# Side-chain swaps in an antibody Fv against a phosphopantetheine-binding protein

The target is a phosphopantetheine-binding protein from Alteromonadaceae: MNNEQTLKTVITRLILEIAPEADIESLDPNEDFREELDLDSIDFMNLLEAVNLETGVTISESDYDQVNTLQSMIEYIESKK

The starting Fv, numbered sequentially along each chain: VH: QVQLQESGPGLVKPSETLSLTCTVSGFLDTSDDKHWVRQAPGKGLEWLGVILPNGGTHYNTPFTSRLTISVDTSKNQFSLKLSSVTAADTAVYYCARITSTKEAHWGQGTLVTVSS VL: EIVLTQSPDFQSVTPKEKVTITCRASQSVSKFLHWYQQKPDQSPKLLIKHASKLVSGIPSRFSGSGSGTDFTLTINSLEAEDAATYYCQQVDSLPYTFGQGTKLEIK

Modelled complex:
Amino acid sequence: MNNEQTLKTVITRLILEIAPEADIESLDPNEDFREELDLDSIDFMNLLEAVNLETGVTISESDYDQVNTLQSMIEYIESKK
Amino acid sequence: QVQLQESGPGLVKPSETLSLTCTVSGFLDTSDDKHWVRQAPGKGLEWLGVILPNGGTHYNTPFTSRLTISVDTSKNQFSLKLSSVTAADTAVYYCARITSTKEAHWGQGTLVTVSS
Amino acid sequence: EIVLTQSPDFQSVTPKEKVTITCRASQSVSKFLHWYQQKPDQSPKLLIKHASKLVSGIPSRFSGSGSGTDFTLTINSLEAEDAATYYCQQVDSLPYTFGQGTKLEIK
């Protein structure tokens, strides 16, 4: 798997750990996944902390609007490595 | 069934620190979000703050300088300290935990009266 | 801070009737709104999560709808045990906020 596929697998696993009821299989990677997956603000913050622990990339609160889709989160993480 | 129980002094003097502990029965579950909410007599619910599994805290704006929420995982407890209290802080205080599937478990509440 | 305004503040209701309570947010909260029930001398009980999702164990006569700024809690066939105060809570943005409450009493 390339790095993008590895990140996709990691992020989707972390989402399911935060929100076990999330429908990952029907997620459009370019749609806002908070609304698509029912992630409230605390869920989202927990996800970003889990991403930090797993990847070493910190996503600051000023950048939350840049990581609101699966694809944009992958691109953000790749840009900071 | 998880049960939460608030404990602490029911009477606190003005300018002092209100200190409450929420004890969670059953197994330790550090993955839940842990909240404090209060309700002044005859009034509505007011969200005070949360401590997240990673230890991060977020407080309602009027309380950012006076409120501390902490956790003691070894005792299955989380706590609230509210400094510099006035009569306006008289309320029933609730602890609550919210699971990843959005199950909500609330304590029974404890009345804290601020009076000289 | 996001202000939630409920309507009505108070409603006297007859069993078996349909009851509607509204919650309006000062800005969009998407669908991130909860509904709580609180009976006298009891702690709040979560009924509806994320605008419309019924919590496990809550009777199906409760339903929720809406998104953005306008939300509705409906009790389709009121039971006497539904006499309580109802609160909406937004969970879109910290700090979380509650509406002022709607009290339902039995006629």
């Amino acid at each position: 798997m390339n790095n993008e596929q590895t990140l996709k697998t990691v992020i989707t696993r972390l989402i399911l750990e935060i929100a076990p009821e999330a429908d990952i299989e029907s997620l459009d990677p370019n749609e806002d996944f908070r609304e698509e997956l029912d992630l409230d603000s605390i869920d989202f913050m927990n996800l970003l902390e889990a991403v930090n622990l797993e990847t070493g990339v910190t996503i600051s609160e000023s950048d939350y609007d840049q990581v609101n889709t699966l694809q944009s989160m992958i691109e953000y993480i790749e840009s900071k490595k | 069934q998880v049960q939460l129980q608030e404990s602490g002094p029911g009477l606190v003097k003005p300018s002092e620190t209100l200190s409450l502990t929420c004890t969670v029965s059953g197994f330790l579950d550090t993955s839940d979000d842990k909240h404090w909410v209060r309700q002044a007599p005859g009034k509505g619910l007011e969200w005070l703050g949360v401590i997240l599994p990673n230890g991060g805290t977020h407080y309602n704006t009027p309380f950012t300088s006076r409120l501390t929420i902490s956790v003691d995982t070894s005792k299955n407890q989380f706590s609230l300290k509210l400094s510099s209290v006035t009569a306006a802080d008289t309320a029933v205080y609730y602890c609550a935990r919210i699971t990843s599937t959005k199950e909500a478990h609330w304590g029974q509440g404890t009345l804290v009266t601020v009076s000289s | 801070e996001i202000v939630l305004t409920q309507s009505p503040d108070f409603q006297s209701v007859t069993p078996k009737e349909k009851v509607t309570i509204t919650c309006r947010a000062s800005q969009s909260v998407s669908k991130f709104l909860h509904w709580y029930q609180q009976k006298p001398d009891q702690s709040p009980k979560l009924l509806i999560k994320h605008a419309s999702k019924l919590v496990s164990g809550i009777p199906s006569r409760f339903s929720g709808s809406g998104s953005g700024t306008d939300f509705t809690l409906t009790i389709n066939s009121l039971e006497a045990e539904d006499a309580a105060t109802y609160y909406c809570q937004q969970v879109d943005s910290l700090p979380y906020t509650f509406g002022q409450g709607t009290k339902l009493e039995i006629k």

All structures and outcomes here are computed predictions, and none has been checked by experiment.

## VH N54L

The first candidate puts leucine in place of VH N54, a CDR-H2 residue that rests against target E49 and hydrogen bonds to it. The result is a large predicted gain, and this candidate becomes the parent, the design on which further swaps are made.

Leucine lies against target E49 and A50. Nearby, VH L52 now meets target N46, and the VH G56 backbone hydrogen bonds to target E49. A nonpolar side chain probably suits this helix surface, especially as the glutamate finds another polar partner.

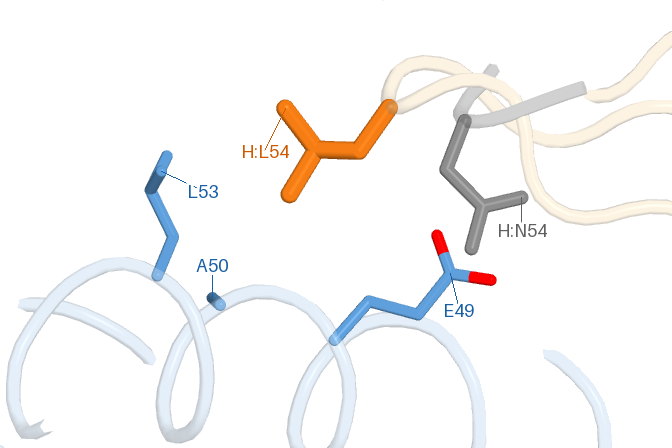
VH N54L beside target E49, A50 and L53, with the old side chain gray, the new one orange and target residues blue. Throughout, dashed lines are the polar contacts of just the one model drawn; the description keeps to bonds found in a majority of the models.

## VL D92T

In CDR-L3, VL D92 holds target R34 through a salt bridge and a backbone hydrogen bond. With threonine there, the candidate ranks far below the parent.

The predicted complex is too uncertain for its contacts to be read. Threonine is neutral, however, so losing the charge pair is a plausible cause.

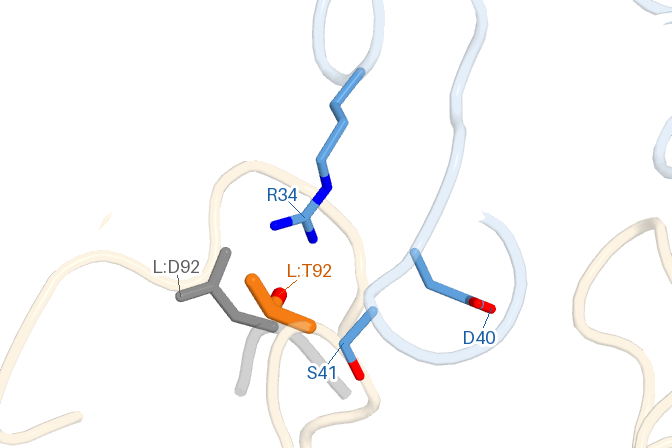
VL D92T laid onto the parent's pose, with target R34, D40 and S41.

## VL L94V

This swap shortens VL L94, which touches target I42 and M45, to valine. The ranking hardly moves, and leucine stays.

Valine keeps only the contact with target M45. Other binder residues also cover target I42, which may make leucine's extra reach dispensable.

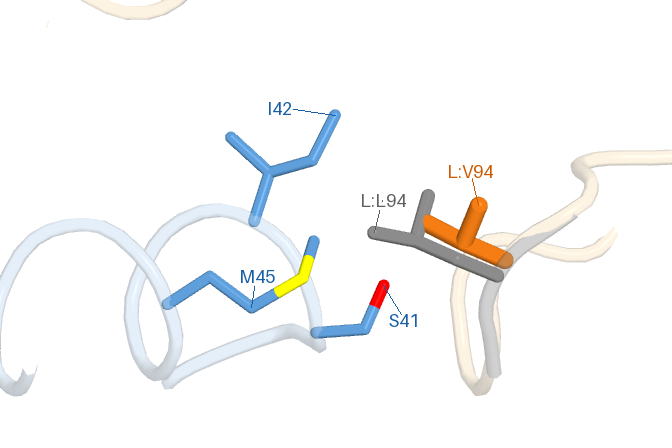
VL L94V near target S41, I42 and M45.

## VH L54W

Tryptophan replaces VH L54, which sits against target E49 and A50. The swap is expected to reduce affinity and is set aside.

The ring touches target N46 and E49 but misses A50, while VH P53 takes over from VH L52 against target N46. A broad, flat side chain seems to fit this spot less well than a branched one.

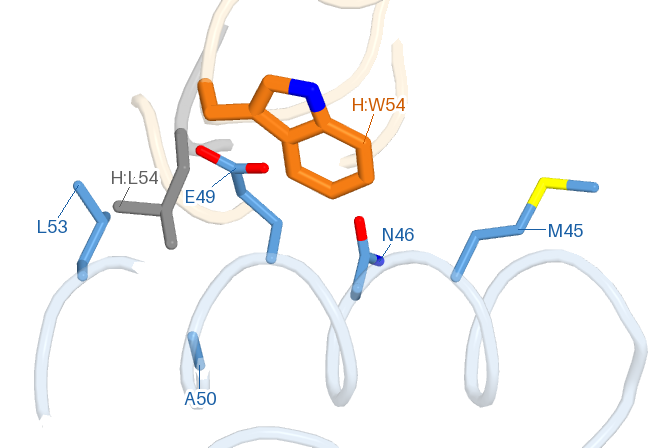
VH L54W with target M45, N46, E49, A50 and L53.

## VH L54A

Here the same leucine, lying over target E49 and A50, is trimmed to alanine. This candidate scores below the parent.

Alanine reaches only target E49, and a new contact between VL F32 and target R34 does not make up the difference. A lone methyl group probably covers too little of the helix.

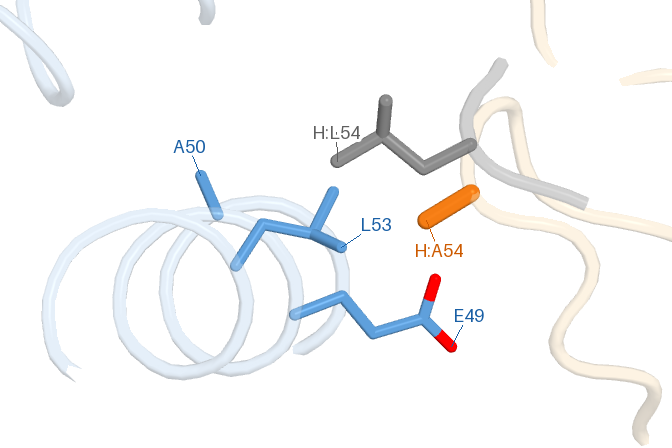
VH L54A facing target E49, A50 and L53.

## VL V91I

VL V91 leans on target D40 and uses its backbone to hydrogen bond with target S41. Enlarging it to isoleucine brings a predicted loss, so valine remains.

Isoleucine makes the same contacts, which leaves the loss unexplained.

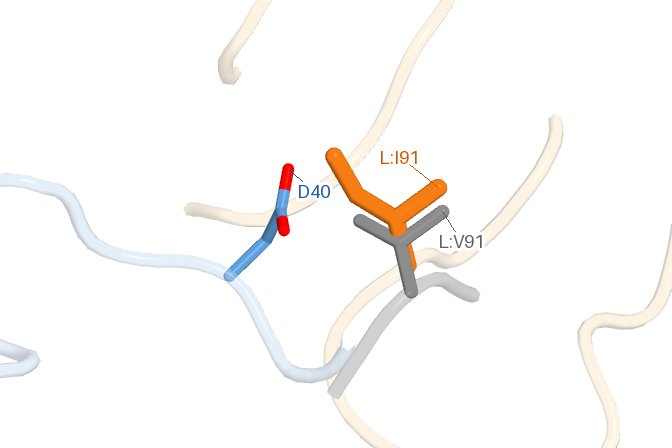
VL V91I next to target D40.

## VH L54H

This candidate places histidine where VH L54 meets target E49 and A50. It ranks lower than the parent.

Histidine touches target E49 and L53 but, like tryptophan and alanine, misses A50. Together these swaps suggest that leucine's advantage lies in fitting a nonpolar surface against that small target residue.

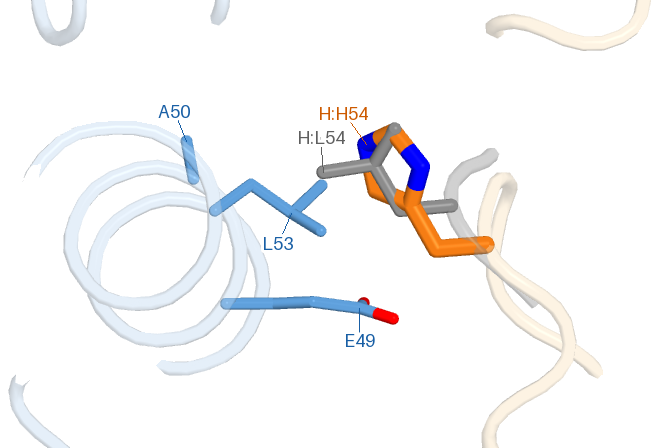
VH L54H alongside target E49, A50 and L53.

## VL S30H

VL S30, in CDR-L1, hydrogen bonds to target E35. A swap to histidine scores about level with the parent and is not carried forward.

Histidine preserves the bond and also rests against the glutamate, but the salt bridge between VL D92 and target R34 disappears. The two changes may offset each other.

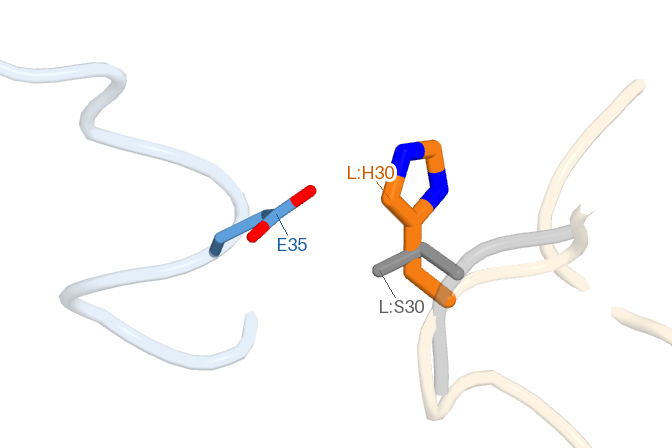
VL S30H beside target E35.

## VL Y96R

Arginine takes the place of VL Y96, which hydrogen bonds to target S41 and contacts I42. Predicted affinity is essentially unchanged, and the parent stands.

Arginine keeps both interactions and adds a salt bridge to target D40. Other contacts appear, including VH H35 with target I42, while VH T101 leaves target E21. The cost of partly burying a charge may cancel the benefit.

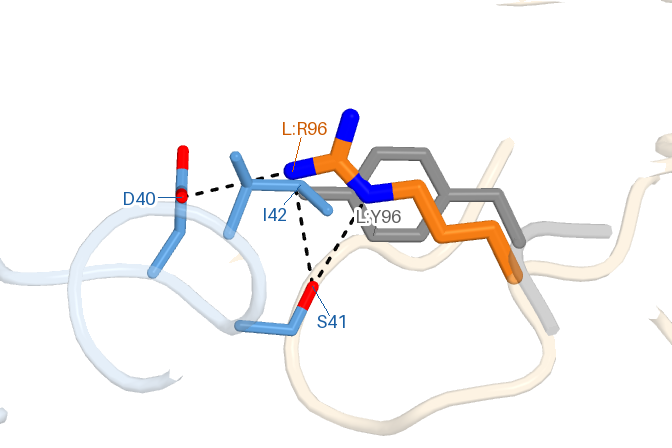
VL Y96R with target D40, S41 and I42.

## VH T99G

VH T99, a CDR-H3 residue with no consistent target contact, becomes glycine. The candidate ranks much worse than the parent.

Glycine also stays clear of the target, but contacts shift elsewhere. VH S100 trades its contact with target P20 for a hydrogen bond to D43, VH L54 loses target A50, and VH L52 loses target N46. Threonine may support a loop shape that flexible glycine cannot hold.

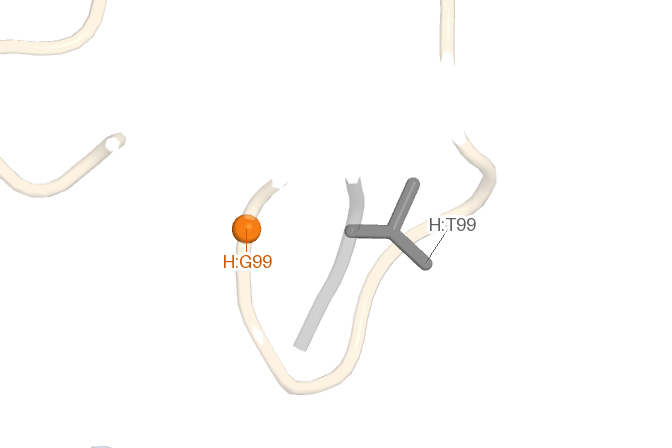
VH T99G, with no target residue near enough to be drawn.

## VH D33W

In CDR-H1, VH D33 touches target I42 and hydrogen bonds to N46. Swapping it for tryptophan is expected to reduce affinity sharply, so aspartate is retained.

No reliable arrangement of the complex emerges. The bulky ring probably lacks room against the helix and cannot accept a hydrogen bond as aspartate does.

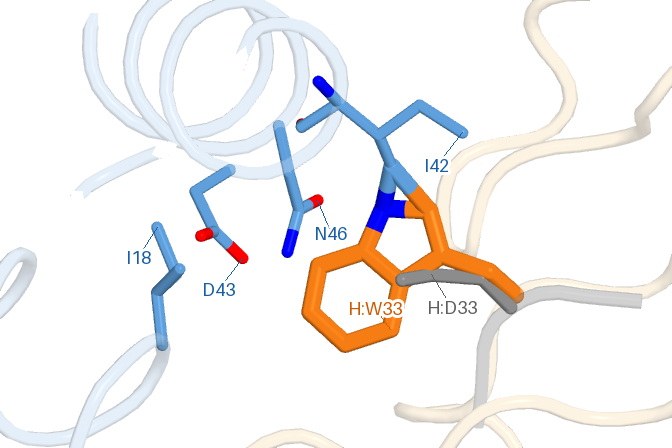
VH D33W among target I18, I42, D43 and N46.

## VL D92Y

Tyrosine now replaces VL D92, the salt-bridge partner of target R34. The outcome is a predicted loss.

The backbone hydrogen bond to the arginine survives, but the salt bridge goes, along with one of the bonds from VL V91 to target S41. An aromatic ring appears to be a poor substitute for the negative charge.

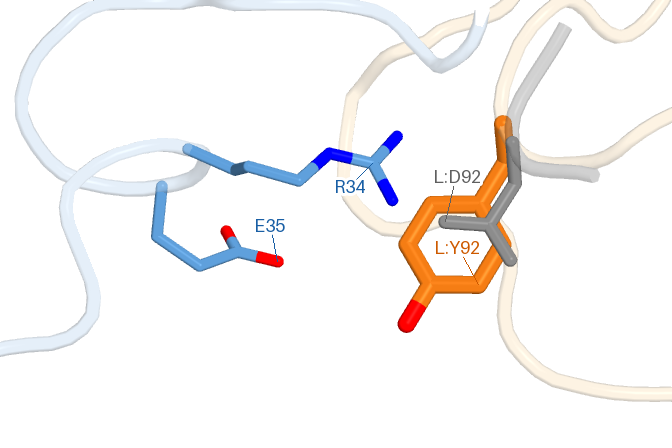
VL D92Y near target R34 and E35.

## VL D92L

The aspartate paired with target R34 is next exchanged for leucine, which is similar in shape but nonpolar. This candidate scores far below the parent.

Leucine loses both links to the arginine and only grazes target S41, while VL K31 no longer rests against target D38. All three neutral replacements rank worse, which points to the charge as the feature that matters.

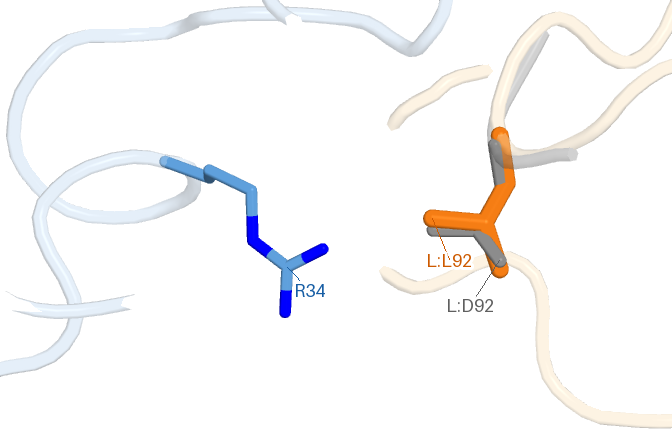
VL D92L beside target R34.

## VH S100R

VH S100, in CDR-H3, contacts only target P20. With arginine in its place, the candidate ranks higher and becomes the new parent.

Arginine keeps that contact, extends to target I18 and hydrogen bonds to the backbone of target E17. Its length probably lets the carbon chain cover nonpolar surface while the tip reaches the end of the helix.

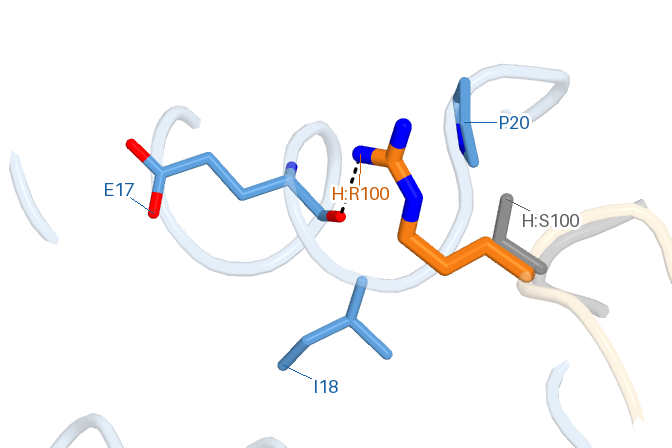
VH S100R with target E17, I18 and P20.

## VH L52Y

This swap introduces tyrosine at VH L52, which lies against target M45 and N46. It ranks worse than the parent and is dropped.

Tyrosine touches more of the target, adding I42 and E49. However, VH H58 loses target M45, and the hydrogen bonds from VL H50 to target D40 and from VL Y96 to target S41 vanish. VH D33 also sits close to the like charge of target D43. The larger ring may gain its contacts by unsettling others.

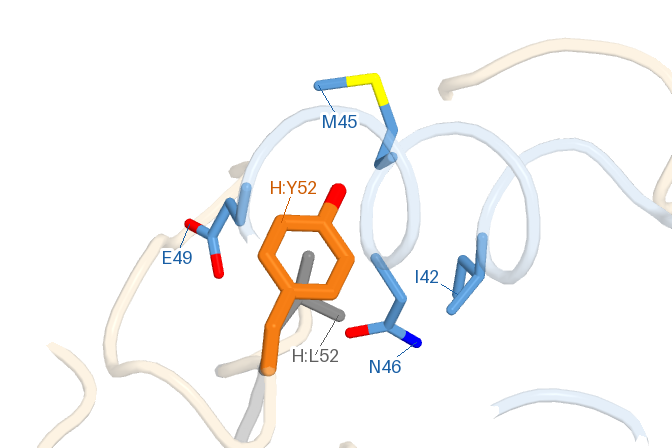
VH L52Y facing target I42, M45, N46 and E49.

## VL Y96W

VL Y96 rests on target I42 and hydrogen bonds to its backbone and to target S41. A swap to tryptophan is expected to enhance affinity, and this candidate takes over as the parent.

Tryptophan still bonds to target S41 and covers I42, and VL L94 gains contact with target M45. The backbone bond goes, as does the bond from VL H50 to target D40, and VH D33 lies near target D43. The contacts alone do not explain the gain, though the larger ring may fill the space more snugly.

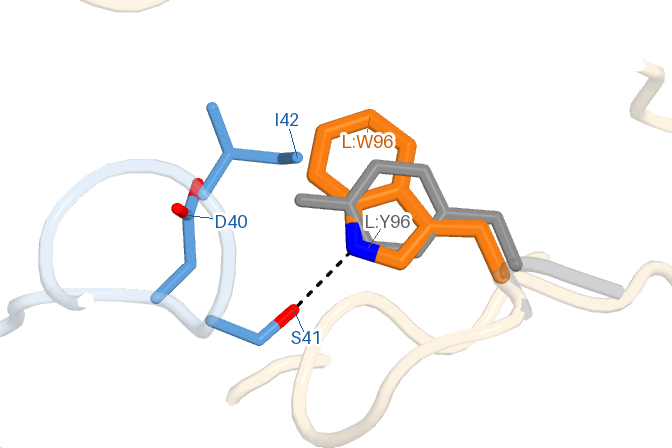
VL Y96W next to target D40, S41 and I42.

## VH R100K

Lysine replaces VH R100, which touches target I18 and P20 and bonds to the backbone of target E17. The two versions rank about equally, and arginine stays.

Lysine reproduces these interactions and also leans on target E17. Either long, positively charged side chain seems to serve.

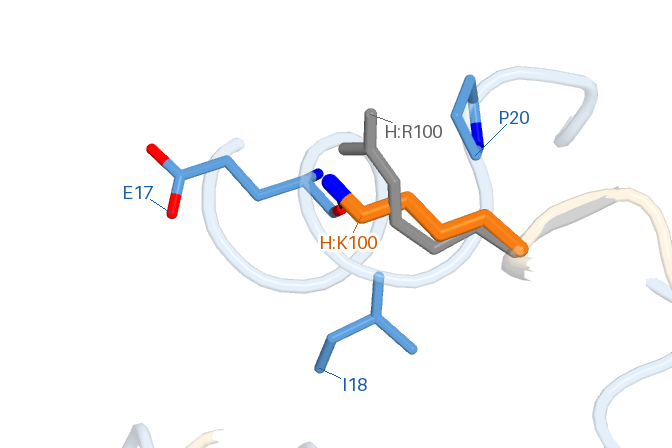
VH R100K alongside target E17, I18 and P20.

## The resulting design

The best design carries VH N54L, VH S100R and VL Y96W, and it ranks far above the start with a confidently predicted interface.

Its sequence: VH: QVQLQESGPGLVKPSETLSLTCTVSGFLDTSDDKHWVRQAPGKGLEWLGVILPLGGTHYNTPFTSRLTISVDTSKNQFSLKLSSVTAADTAVYYCARITRTKEAHWGQGTLVTVSS VL: EIVLTQSPDFQSVTPKEKVTITCRASQSVSKFLHWYQQKPDQSPKLLIKHASKLVSGIPSRFSGSGSGTDFTLTINSLEAEDAATYYCQQVDSLPWTFGQGTKLEIK

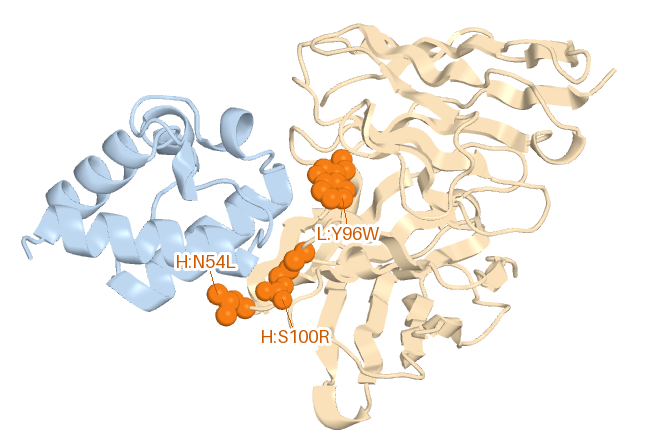
The whole final complex, with the target pale blue, the binder pale orange and the side chains that differ from the start as orange spheres.

## What this target wants from a binder

Along the target helix from I42 to L53, the predictions favor medium-sized nonpolar side chains, with leucine at both VH 52 and VH 54. Tryptophan is preferred at VL 96, against target S41 and I42, while VL 94 accepts leucine or valine. At VH 100, arginine or lysine supplies the reach to target E17, I18 and P20.

The predictions also favor aspartate at VL 92, opposite target R34. The final model pairs VH K102 with target D40 and D43, and VL K31 and K53 with target D38, although no swap tests those lysines.

The rankings argue against neutral residues at VL 92, aromatic rings at VH 33, 52 or 54, alanine at VH 54, isoleucine at VL 91 and glycine at VH 99. Overall, they favor side chains that fit the available space and preserve the existing charge pairs, since added contacts alone do not reliably bring a predicted gain.